User: The target is a Moraxella domain often clustered or fused with uracil-DNA glycosylase.

Target sequence: MDTVLSFDGSFEGFLSAVFEGYALKLLGADIVNQHRFVPSFLQTVIDCPTDPAKAARVMTKLQALCSKKELNEILSAFLSENEQVYSSLYRLIQQKIKRPKQAMLSNLGDPDARLVSNLVQKVHRERHRMCAFVRFEHGTICILPRSFQILMSCR

Starting binder: QDFARTMIENLADVVPFRLLSPKGRERVVRFFRRNQSMFKYLEEEVEDDPELKAELEDLIRRMRALA

All structures and binding effects here are predictions and may be mistaken. What does D2→A/L11→Y do to the binder?

Reply: The predicted effect is negative. In the parent, the backbone of loop residue D2 hydrogen-bonds to target Q63, and L11 in helix 1 rests against target L75. The mutant has no reliable placement. Tyrosine may crowd that hydrophobic contact, but either mutation could be responsible.

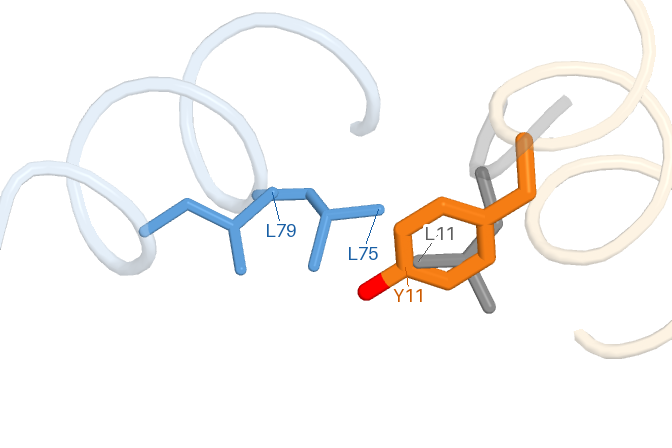
L11→Y overlaid on the parent's pose near target L75 and L79, with the old side chain gray, the new orange and target residues blue. Each close-up shows one of several predicted models, with close polar atoms joined by dashes; the text goes by what most predictions agree on, which may be fewer bonds.

User: What about T6→L/R18→L, both in helix 1?

Reply: This mutant comes out behind in the prediction. The parent's T6 lies against target L71, while R18 only grazes target L151 and M152. The new binding geometry is uncertain, so contacts cannot explain the loss.

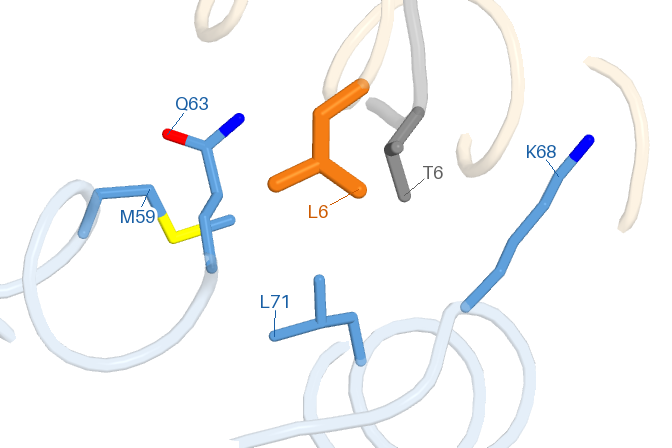
T6→L beside target M59, Q63, K68 and L71.

User: And F3→Q/F31→W?

Reply: The pair is expected to reduce affinity. F3 in helix 1 meets target M59 and Q63, and F31 in helix 2 nestles among target F11, L75, F78 and L79. No dependable pose emerges. Glutamine may give up hydrophobic contact, or tryptophan may be too bulky.

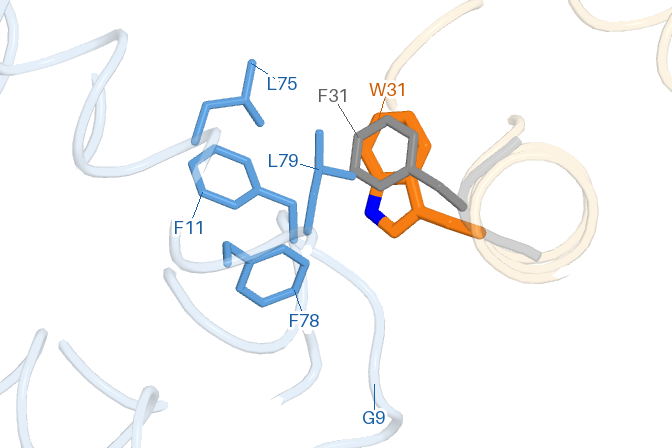
F31→W on the parent's pose, among target G9, F11, L75, F78 and L79.

User: How does D13→I fare?

Reply: It gives a predicted loss. D13 in helix 1 hydrogen-bonds to target N72 and, through its backbone, to target R127. The mutant cannot be placed with confidence, but isoleucine's inability to form the side-chain bond is a plausible cause.

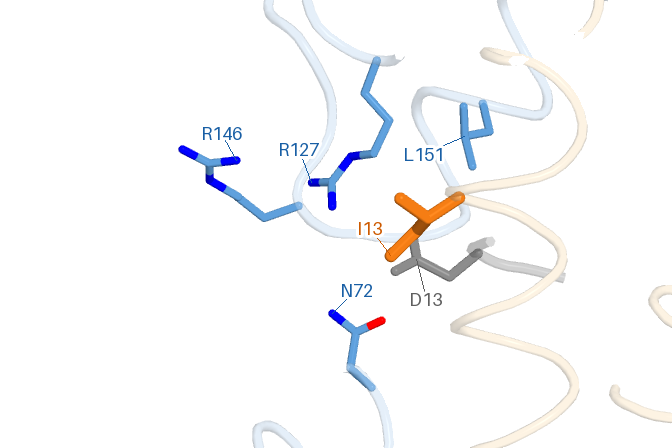
D13→I with target N72, R127, R146 and L151.

User: What happens with F17→D/N35→D?

Reply: The predicted effect is positive, and this mutant becomes the parent. Position 17 in helix 1 has no steady target contact before or after. In helix 2, N35 touches target S10 and hydrogen-bonds to the backbone of target F11. D35 keeps both, and adds packing with F11 and a bond to the backbone of target E12. Backbone amides suit a carboxylate, perhaps offsetting E12's nearby negative charge. Elsewhere, the binder gains contacts with target E126 and R127. Neither mutation can take sole credit.

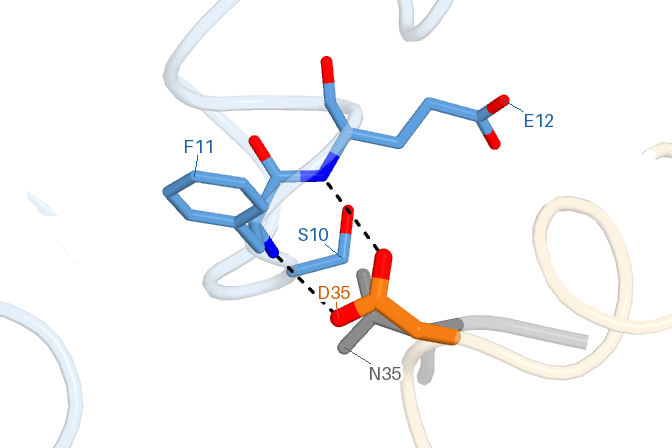
N35→D beside target S10, F11 and E12.

User: What about N10→R/R27→K?

Reply: That is a predicted loss. N10 in helix 1 touches target L71 and bonds to the backbone of target N72. R27 in helix 2 bonds to the target backbone at L79 and S80 and forms salt bridges with target E81 and E126. Either network might be disturbed, but there is no trustworthy pose to show which.

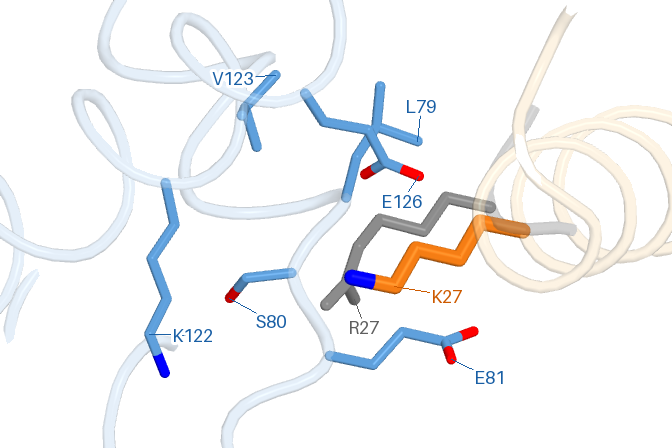
R27→K with target L79, S80, E81, K122, V123 and E126.

User: And N10→Y/V14→E?

Reply: It falls behind in the prediction. Y10 reaches target N72, L75, S76 and L79, while position 14, also in helix 1, trades packing against target L75 and L79 for a salt bridge with target R127. Binder L11 loses target L75, and binder D13 loses its bond to target N72. The new contacts apparently do not repay those lost.

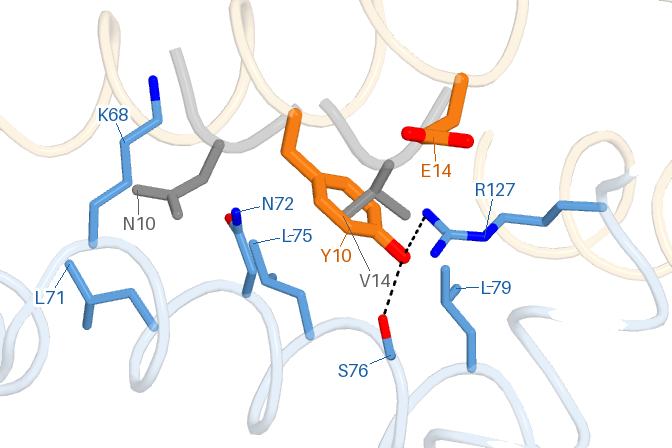
N10→Y/V14→E near target N72, L75, S76, L79 and R127.

User: What does F3→K/S21→Y do?

Reply: It is expected to reduce affinity sharply. The parent's F3 covers target A56 and M59, and loop residue S21 hydrogen-bonds to the backbone of target E126. The mutant's placement is unresolved. A charge on a nonpolar patch or a large ring in the loop could each be costly.

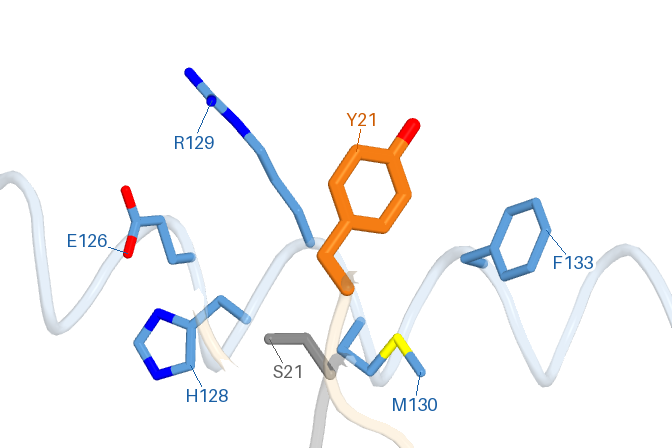
S21→Y with target E126, H128, R129, M130 and F133.

User: How about D2→S/Y41→R?

Reply: This brings a large predicted gain and becomes the parent. Position 2 only brushes target Q63 either way. In helix 2, Y41 hardly reaches target A56, whereas R41 forms a salt bridge with target E12 and leans on target P52, although binder S37 loses its bond to E12. The new charge pair is the likeliest explanation, but no mutant isolates it.

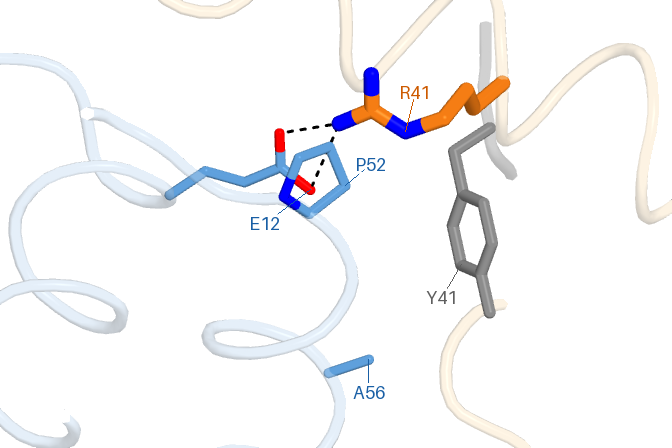
Y41→R near target E12, P52 and A56.

User: And K23→W/R27→Q, in helix 2?

Reply: The predicted effect is neutral, so the parent stays. K23 touches target E126, and W23 extends that to target S80, K122 and V123. Q27, however, gives up arginine's bonds to the target backbone and its salt bridge with E126. The two changes may cancel.

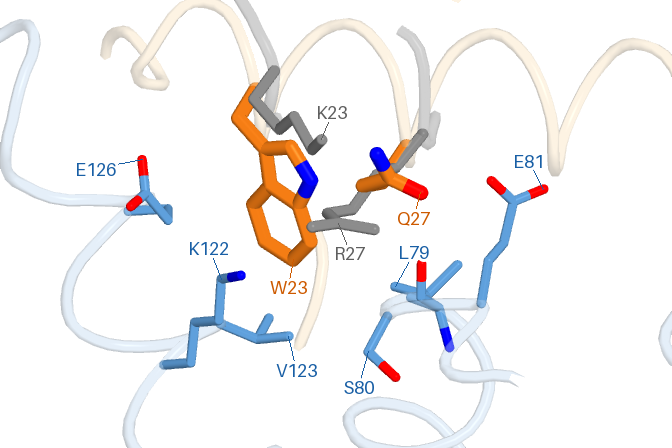
K23→W/R27→Q with target L79, S80, E81, K122, V123 and E126.

User: What does R18→F do?

Reply: It comes out ahead in the prediction and is carried forward. In the parent, R18 lies against target F148. With F18 the binder shifts, and the ring settles on target S76, L79 and V123, a largely nonpolar surface that probably suits it. Binder D17 now meets target V123 and R127, although binder D13 and S21 lose backbone hydrogen bonds.

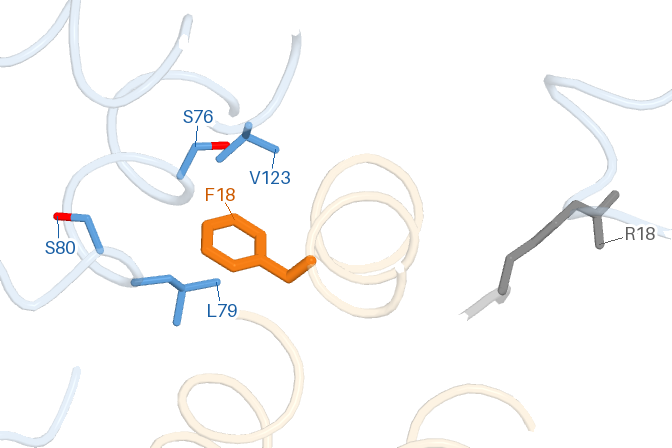
R18→F by target S76, L79, S80 and V123, with the old binder overlaid on the new pose.

User: What about D35→R/M38→K?

Reply: The predicted effect is strongly negative. D35 bonds to the target backbone at F11 and E12, and M38, also in helix 2, rests on target E12. The mutant finds no convincing pose. Positive charges might seem suited to E12, but arginine's side chain cannot accept bonds from backbone amides and may not fit. Lysine could also contribute.

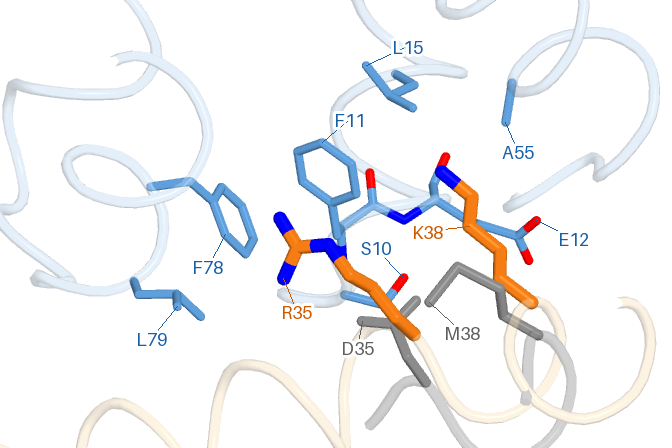
D35→R/M38→K on the parent's pose, near target S10, F11 and E12.

User: And F18→E/F31→M?

Reply: It finishes far behind in the prediction. E18 abandons target S76, L79 and V123 and only skims target R127. M31 retains the contacts with target F11 and L79 and adds L75, so position 18 looks the likelier cause.

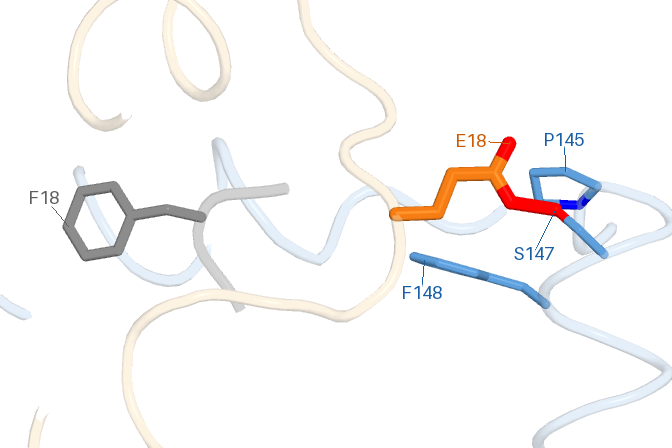
F18→E with target P145, S147 and F148, the old binder overlaid on the new pose.

User: How does R27→K/D35→N fare?

Reply: Predicted affinity is about unchanged, and the parent is kept. K27 still touches target S80 but no longer bonds to its backbone. N35 keeps the bond to target F11 and drops the one to target E12. This suggests that neither R27 nor a charge at binder position 35 is essential here.

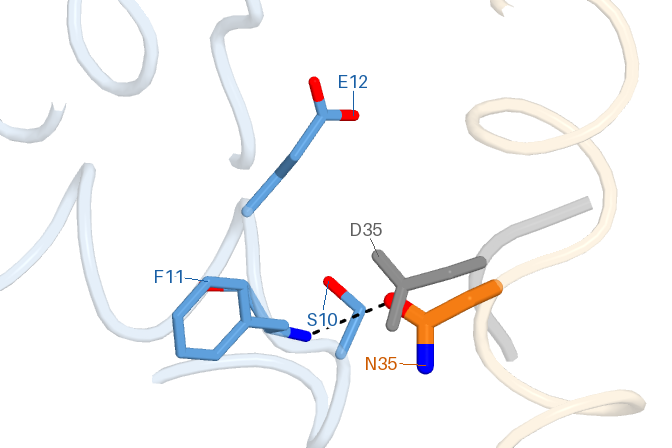
D35→N beside target S10, F11 and E12.

User: What about L20→M?

Reply: It draws level in the prediction and is not adopted. L20 in helix 1 contacts target R127. Methionine also reaches target M130, with no evident benefit.

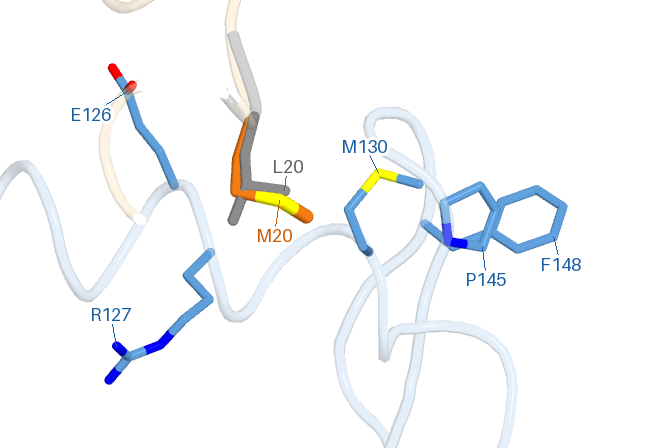
L20→M with target E126, R127, M130, P145 and F148.

User: And F18→E alone?

Reply: That gives a large predicted loss. The ring's contacts with target S76, L79 and V123 vanish, E18 finds no steady partner, and the binder shifts. This mutation is therefore damaging without F31→M, probably because a carboxylate is poorly suited to that patch.

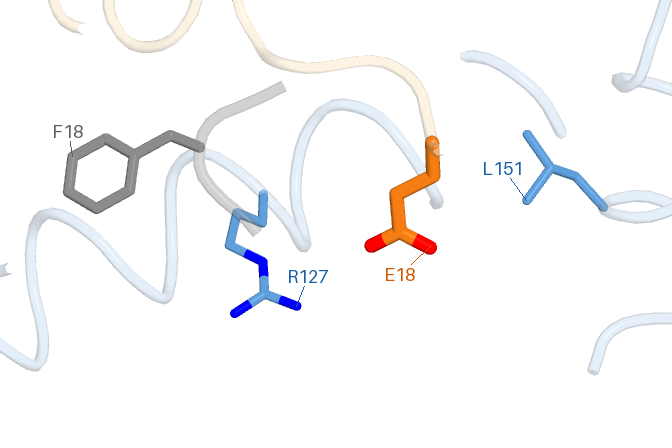
F18→E with target R127 and L151, the old binder overlaid on the new pose.

User: Which design is best overall?

Reply: The one carrying D2→S/F17→D/R18→F/N35→D/Y41→R comes out far ahead of the start in the prediction, with a confidently modelled interface.

Its sequence: QSFARTMIENLADVVPDFLLSPKGRERVVRFFRRDQSMFKRLEEEVEDDPELKAELEDLIRRMRALA

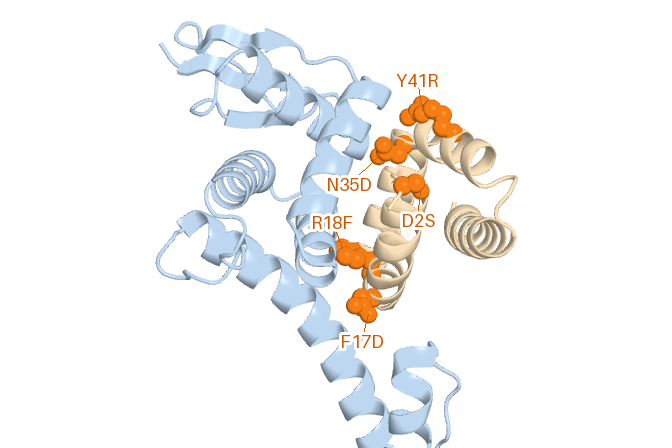
The final complex, with the target pale blue, the binder pale orange and mutated side chains as orange spheres.

User: What does this target want from a binder?

Reply: The predictions favor a hydrophobic core with polar anchors around it. The clearest preference is for phenylalanine over arginine or glutamate at binder position 18, against target S76, L79 and V123. Binder F3, M7, L11, V14 and F31 supply nonpolar side chains for the surface around target F11, M59, L75 and L79.

At the edges, the predictions favor binder D13 bonding to target N72. On the evidence of paired mutations, they also favor binder R41 beside target E12 and a small hydrogen-bond acceptor, aspartate or asparagine, at binder position 35. Binder positions 20, 23 and 27 appear more tolerant.

They disfavor glutamate at binder position 18 and isoleucine at 13. Less certainly, since these changes come in pairs, they also disfavor polar replacements at 3 or 14, larger rings at 11, 21 or 31, and long cationic side chains at 35 and 38.